The target is an alpha/beta hydrolase fold-3 domain-containing protein.

Target sequence: MSKGLSAVQDDMADPDIRRFVDAINAAYVEHGAPAGASMATRRQIAETVRAPWRAGGPIMAETCEMDMGGVRLRLHRPVTDKKPPVMLYIHGGGWMLFSIDTHDRLMREYAARAGIAVLGIDYSLSPESKFPVALEECAAALDWIDAHADALGLDADRVLIGGDSAGANLSVATCLLQRQRGRPLPAAMLLNYGAFAPERTPSYARFGAGDYSLESDEMDAFWAAYVDSAEQLADPLVAPLRADLTGLPPAFLAIAECDILADCNDAFARKLGDAGVPARAVTYRGATHSFLEAVSIAPLASRALDEQAAWVRDIVGA

Starting minibinder: MERLRRAAAAALAKYRKRLRDAGAEVEIERDEDDDERFVYTFELDGSRMRSTVNAEMFLQLAA

Backbone model:
Amino acid sequence: MSKGLSAVQDDMADPDIRRFVDAINAAYVEHGAPAGASMATRRQIAETVRAPWRAGGPIMAETCEMDMGGVRLRLHRPVTDKKPPVMLYIHGGGWMLFSIDTHDRLMREYAARAGIAVLGIDYSLSPESKFPVALEECAAALDWIDAHADALGLDADRVLIGGDSAGANLSVATCLLQRQRGRPLPAAMLLNYGAFAPERTPSYARFGAGDYSLESDEMDAFWAAYVDSAEQLADPLVAPLRADLTGLPPAFLAIAECDILADCNDAFARKLGDAGVPARAVTYRGATHSFLEAVSIAPLASRALDEQAAWVRDIVGA
Amino acid sequence: MERLRRAAAAALAKYRKRLRDAGAEVEIERDEDDDERFVYTFELDGSRMRSTVNAEMFLQLAA
């Protein structure tokens, strides 16, 4: 029995999202994720657990597998008669888990709904490759898009960046790094229930006991594995909530109500507004961390993806 | 299925020309696991790329 759950507590999660969370938890019981397992074993189990959730969904006109200096990339091209914009998509998983395989369905959902190409990056994972390795790989992927867009039939003038959880963190950090370097920024950021600062907030107490997907101790462990030392947690490229956000691209924040990170995302949305960055923040009632991955069964996830797609189309003129 | 592969050839020629203009050489092969998918491989700036094309969707692009 997980900490903090009892038969007498009201469940705040949307019923379909609850089914998703319960199915994920049951799959971890079935596939055996023992404490102390190697990172390789944990990653293999995580891939197995997520495999049903990446299945199905929209059909792509083209899927292209490629390699950027040892980093796998996957491009999904939607059915469209125009040169599409392209979004660099950076998957979640605490910088330690998951891949372009676990998030394949989500990338295809964005491509189909928004009429954009989506380039997923299989960035190097912590703790083997700590900050700033993944960040530098994501920045290199933006440069890679710029260099290859014409050959691949992509519109390099309409590049977006997006991600979930740790991927949302890396999306903002990539924009900060490219700004620091004087490089062009993406036209927009899609930021799904992102990890923008390591401090525990009141939402940790409300949702962090394990019944709402992401646990408080689990999130602390992800931060610890990502950095070489606690001092790095002060770095704005690690914790974008600490950054000067002036001049960053317009953002859509998908905020999950039932999430330890909800307060952090509210704070980030306010800071974007204070910096003059256009930001649309939507709190999805009853959503948990990772809720967009439930799109195969949850109308809430489908609606959120449609709202994001509409916003994207408005931003890029599609 | 054979009709879909032939019709896809014209659309692929357009994409191949774009790739050749960028310096790539393109090979076309059939996805042995799916009769309605085509696979082509090419190199661009020393990186090998493997593209899987849904034949029905590819024909729509060609139209």

Every structure and binding effect described here is a computed estimate, and none has been measured.

## Step 1: positions 15 and 47

Here is the call for tyrosine 15 to asparagine with serine 47 to valine: predicted binding is up. On the binder's third strand, Ser47 hydrogen-bonds to the backbone of target Asp67, whereas Val47 nestles against target Met66, Met68 and Trp144. That nonpolar patch plausibly suits valine better. In the first helix, Asn15 only grazes target Glu62, and Tyr15 had no stable contact. The pair becomes the current lead.

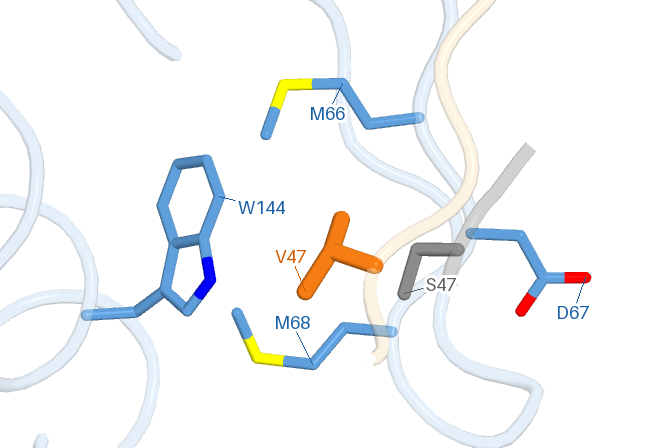
Serine 47 (gray) to valine (orange), with target Met66, Asp67, Met68 and Trp144 in blue. These views use one predicted model apiece and draw its polar contacts as dashes; the text counts only contacts that most of the models share.

## Step 2: positions 37 and 61

The modeled complex suggests that arginine 37 to threonine with leucine 61 to serine tightens binding. Neither residue at second-strand position 37 holds a steady contact. In the second helix, Leu61 lies against target Val79, Thr80 and Asp81, while Ser61 keeps only Val79. Serine may suit this partly polar loop, but the contacts do not explain the gain. Both replacements carry forward.

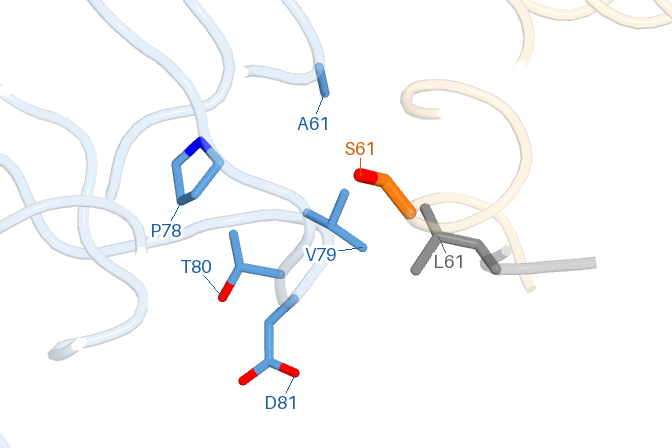
Leucine 61 to serine, near target Val79, Thr80 and Asp81.

## Step 3: positions 45 and 49

In the variant with aspartate 45 to threonine and methionine 49 to arginine, the predicted interaction is greatly weakened. No reliable binding pose emerges. In the current lead, loop residue Asp45 hydrogen-bonds to target His148, and third-strand Met49 sits among target Cys64, Met66, Trp144 and Leu152. Burying a charge there is probably costly, though losing Asp45 may matter too. Both are dropped.

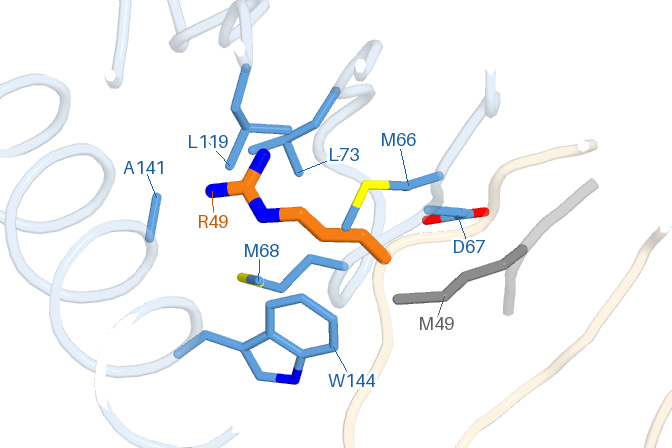
Methionine 49 to arginine, overlaid on the earlier design's pose, near target Met66, Met68 and Trp144.

## Step 4: positions 53 and 58

Should valine 53 to leucine and phenylalanine 58 to valine be made, recognition of the target is expected to improve. Third-strand Leu53 rests on target Glu62, as Val53 did. In the second helix, Phe58 brushes target Ala61 and Glu62, and Val58 only Ala61. Such small differences leave the gain unexplained. This variant becomes the current lead.

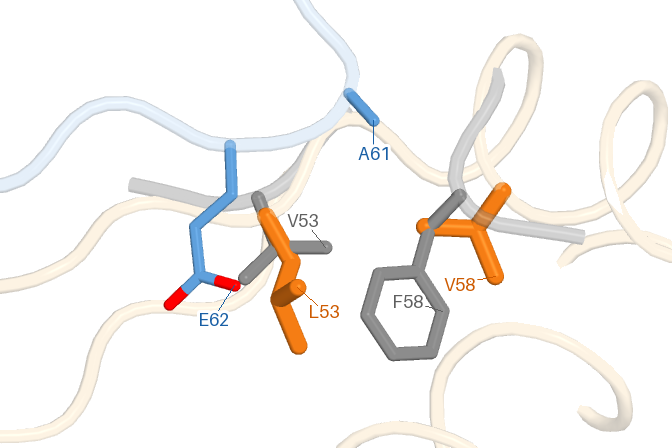
Valine 53 to leucine and phenylalanine 58 to valine, beside target Ala61 and Glu62.

## Step 5: positions 48 and 54

For arginine 48 to proline with asparagine 54 to aspartate, the call is that predicted binding is about flat. Pro48 gives up arginine's salt bridge to target Asp67 but rests against that residue and keeps the backbone hydrogen bond. Asp54 retains asparagine's backbone bond to target Ala61. Along this part of the third strand, backbone pairing seems to matter more than the salt bridge. The current lead stays.

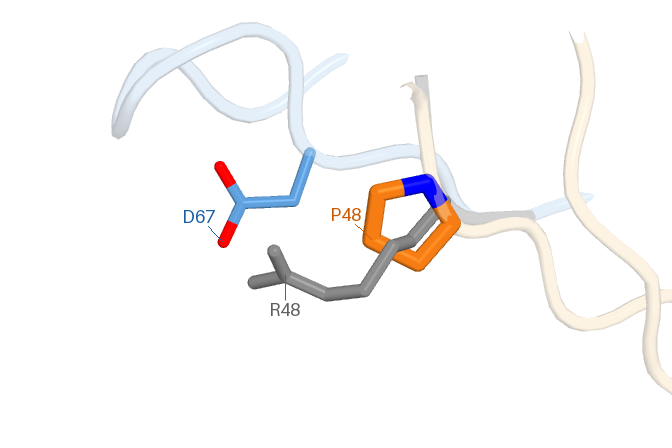
Arginine 48 to proline, beside target Asp67.

## Step 6: positions 15 and 44

Modeling suggests that asparagine 15 to tyrosine with leucine 44 to glutamate loosens binding sharply. Tyr15 gains a hydrogen bond to target Glu62 and touches target Thr80. On the second strand, however, Leu44 covers target Trp144 and Leu152 and bonds through its backbone to Trp144, while Glu44 merely skims target Ala151. A carboxylate probably fits this greasy surface poorly, although the step also undoes part of an earlier favorable pair. Neither is kept.

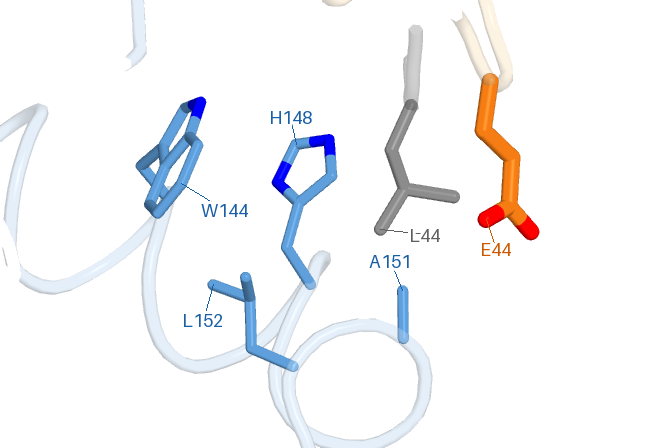
Leucine 44 to glutamate, with target Trp144, His148, Ala151 and Leu152.

## Step 7: positions 51 and 57

With serine 51 to threonine and methionine 57 to glutamate, the computed interaction is weakened. Third-strand Thr51 still touches target Glu62 and Cys64 but lacks serine's hydrogen bond to Glu62. In the second helix, Met57 spans target Ile59, Met60, Ala61 and Val79; Glu57 loses Val79 and brings charge to a nonpolar patch. Either could account for the decline, and the current lead stands.

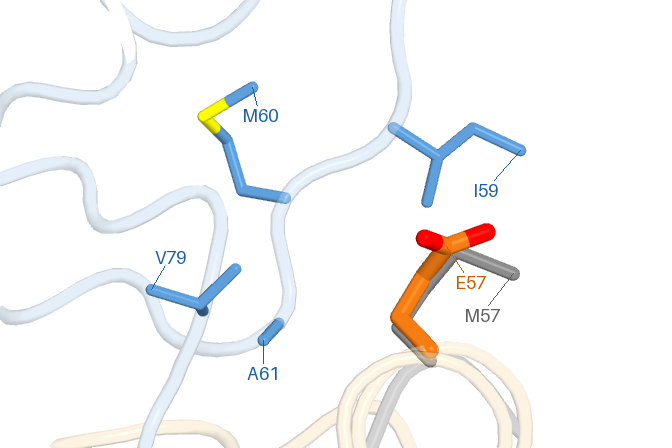
Methionine 57 to glutamate, against target Ile59, Met60, Ala61 and Val79.

## Step 8: positions 19 and 54

If leucine 19 to valine and asparagine 54 to glycine are made, predicted recognition deteriorates severely. The model cannot place this binder with confidence. In the current lead, first-helix Leu19 lightly touches target Ala151 and Leu152, and Asn54 pairs with the backbone of target Ala61. Glycine may make the strand too flexible, or valine may unsettle the helix. Both are discarded.

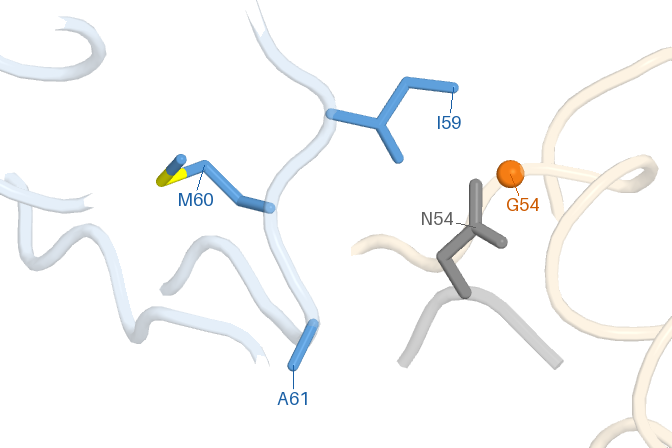
Asparagine 54 to glycine, near target Ile59, Met60 and Ala61.

## Step 9: positions 50 and 53

The call for arginine 50 to proline with leucine 53 to phenylalanine is that predicted binding is far down. No trustworthy pose is found. Binder Arg50 pairs backbone to backbone with target Glu65. Proline lacks an amide hydrogen and could break that pairing mid-strand, even though it seems tolerated at position 48. Phenylalanine might also crowd target Glu62, where Leu53 rests. The current lead remains.

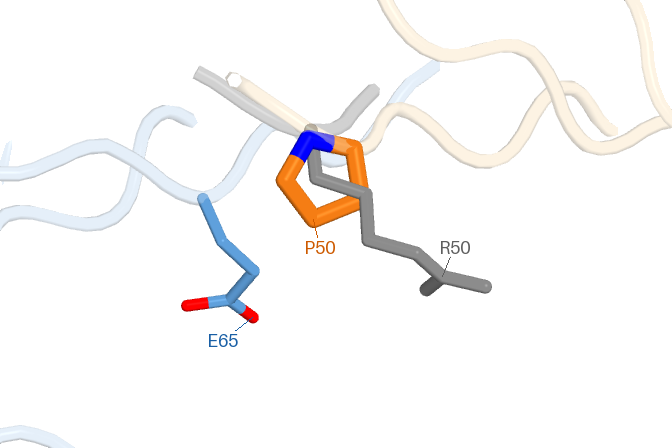
Arginine 50 to proline, opposite target Glu65.

## Step 10: positions 18 and 42

The model suggests that arginine 18 to histidine with phenylalanine 42 to tryptophan greatly loosens binding. Despite the nearby positive charge of target Arg77, first-helix Arg18 hydrogen-bonds to the backbone of target Ala151 and lies across Ala151, Leu152 and Gly153. The shorter His18 scarcely reaches target Asp150 and Ala151. Second-strand Trp42 adds target Cys64 to phenylalanine's Leu152 contact, but binder Tyr40, Leu44 and Val47 lose packing, possibly through crowding. Neither is adopted.

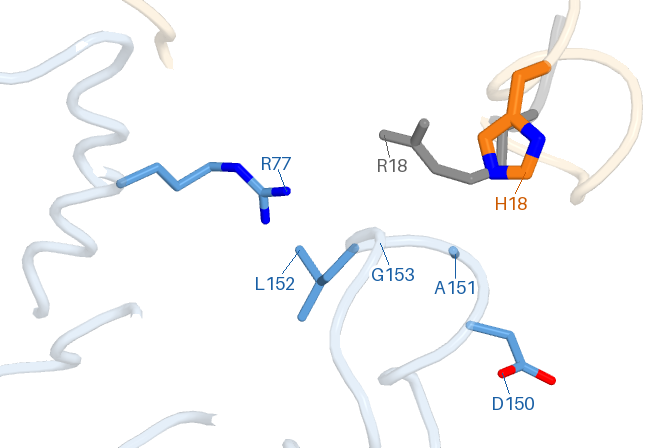
Arginine 18 to histidine, with target Arg77, Asp150, Ala151, Leu152 and Gly153.

## Step 11: positions 40 and 45

In the variant with tyrosine 40 to phenylalanine and aspartate 45 to glutamate, the modeled interaction is much weaker. Glu45 keeps aspartate's hydrogen bond and packing with target His148. Second-strand Phe40, lacking tyrosine's hydroxyl, loses the hydrogen bond to target Glu62 and hardly touches it. That loss is the likelier cause, though a longer residue at 45 could shift the loop. The current lead is unchanged.

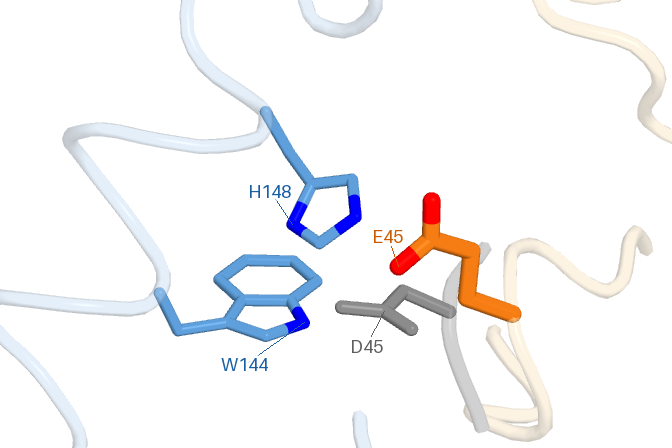
Aspartate 45 to glutamate, beside target Trp144 and His148.

## Step 12: positions 42 and 54

Should phenylalanine 42 to tryptophan and asparagine 54 to phenylalanine be made, recognition is predicted to deteriorate steeply. Phe54 preserves the backbone bond to target Ala61. Trp42 again reaches target Cys64, while binder Tyr40 and Leu44 again lose packing on target Glu62 and Leu152, respectively. The repetition suggests tryptophan is too bulky, though it is never tested alone. Both are set aside.

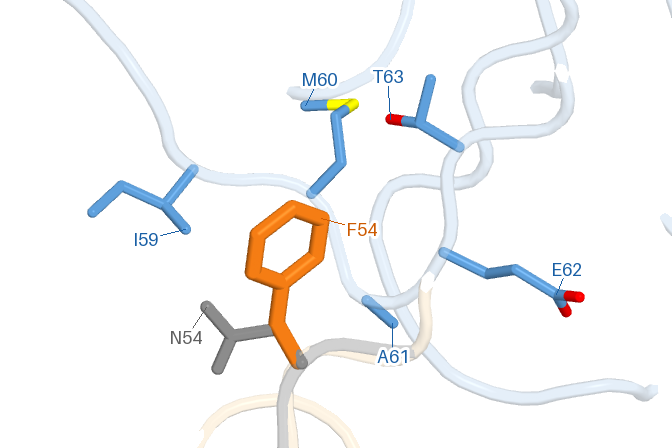
Asparagine 54 to phenylalanine, alongside target residues Ile59 through Thr63.

## Step 13: positions 18 and 40

For arginine 18 to isoleucine with tyrosine 40 to phenylalanine, the call is that predicted binding is sharply down. Ile18 makes only a backbone bond to target Ala151, forfeiting arginine's packing, and Phe40 has no stable contact. Binder Arg16 now forms a salt bridge with target Glu62, hinting at a shifted pose, but this evidently does not compensate. The current lead holds.

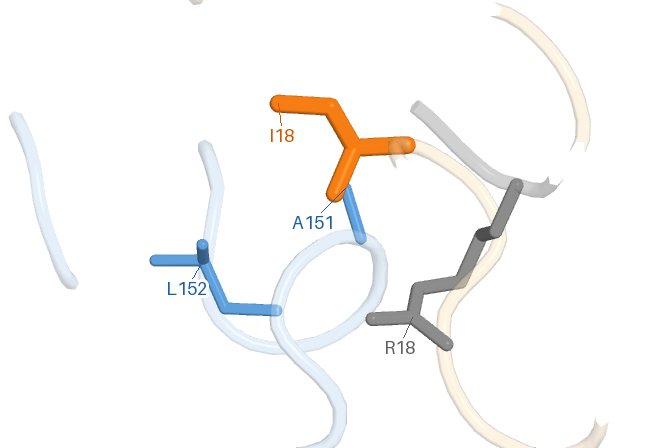
Arginine 18 to isoleucine, with the old binder overlaid on the new pose, near target Ala151 and Leu152.

## Step 14: positions 54 and 62

The modeled complex suggests that asparagine 54 to aspartate with alanine 62 to valine leaves binding essentially unchanged. Asp54 again keeps the backbone bond to target Ala61, and binder position 62, in the second helix, makes no steady contact with either side chain. Neither is carried forward.

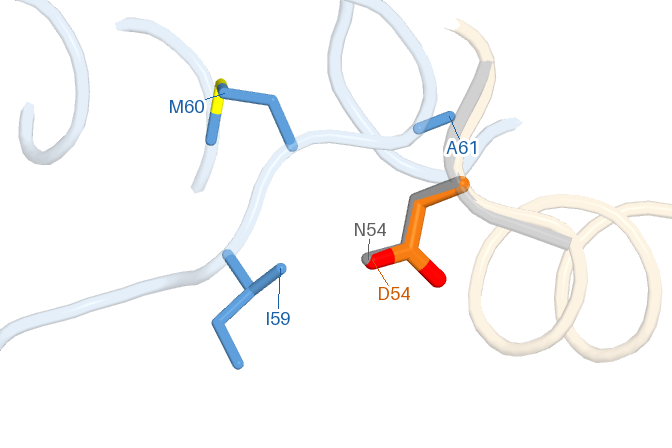
Asparagine 54 to aspartate, near target Ile59, Met60 and Ala61.

## What the predictions favor

The best design comes from step 4 and carries Asn15, Thr37, Val47, Leu53, Val58 and Ser61. It has a confidently modeled interface and is predicted to bind far better than the starting minibinder.

Final sequence: MERLRRAAAAALAKNRKRLRDAGAEVEIERDEDDDETFVYTFELDGVRMRSTLNAEMVLQSAA

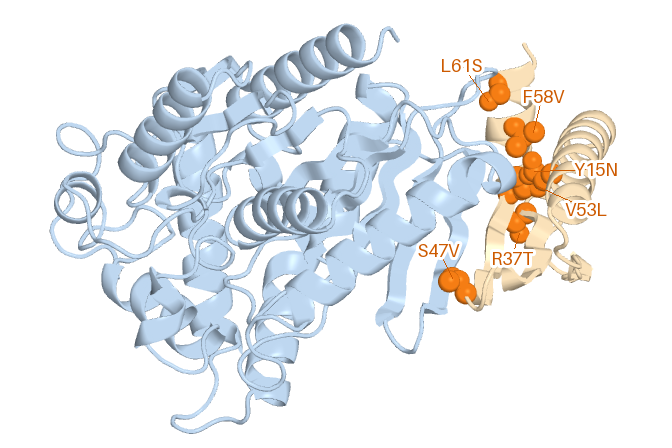
The final complex, with the target pale blue, the binder pale orange and side chains that differ from the start as orange spheres.

Because every replacement is tested in a pair, preferences at single positions are inferences. The predictions favor a binder strand whose backbone at 48, 50, 52 and 54 pairs with target Asp67, Glu65, Thr63 and Ala61. They favor nonpolar side chains beside it: binder Phe42, Leu44, Val47 and Met49 over the patch formed by target Cys64, Met66, Met68, Trp144 and Leu152, and binder Met57 against target Ile59 and Val79. The preferred polar anchors are the hydroxyls of binder Tyr40 and Ser51 at target Glu62, binder Asp45 at target His148, and the long binder Arg18 at the backbone of target Ala151.

On the binder, the predictions argue against charge at 44, 49 or 57, proline at 50, tryptophan at 42, glycine or phenylalanine at 54, and loss of those polar anchors. Proline at 48, aspartate at 54 and valine at 62 appear tolerated, with no predicted gain.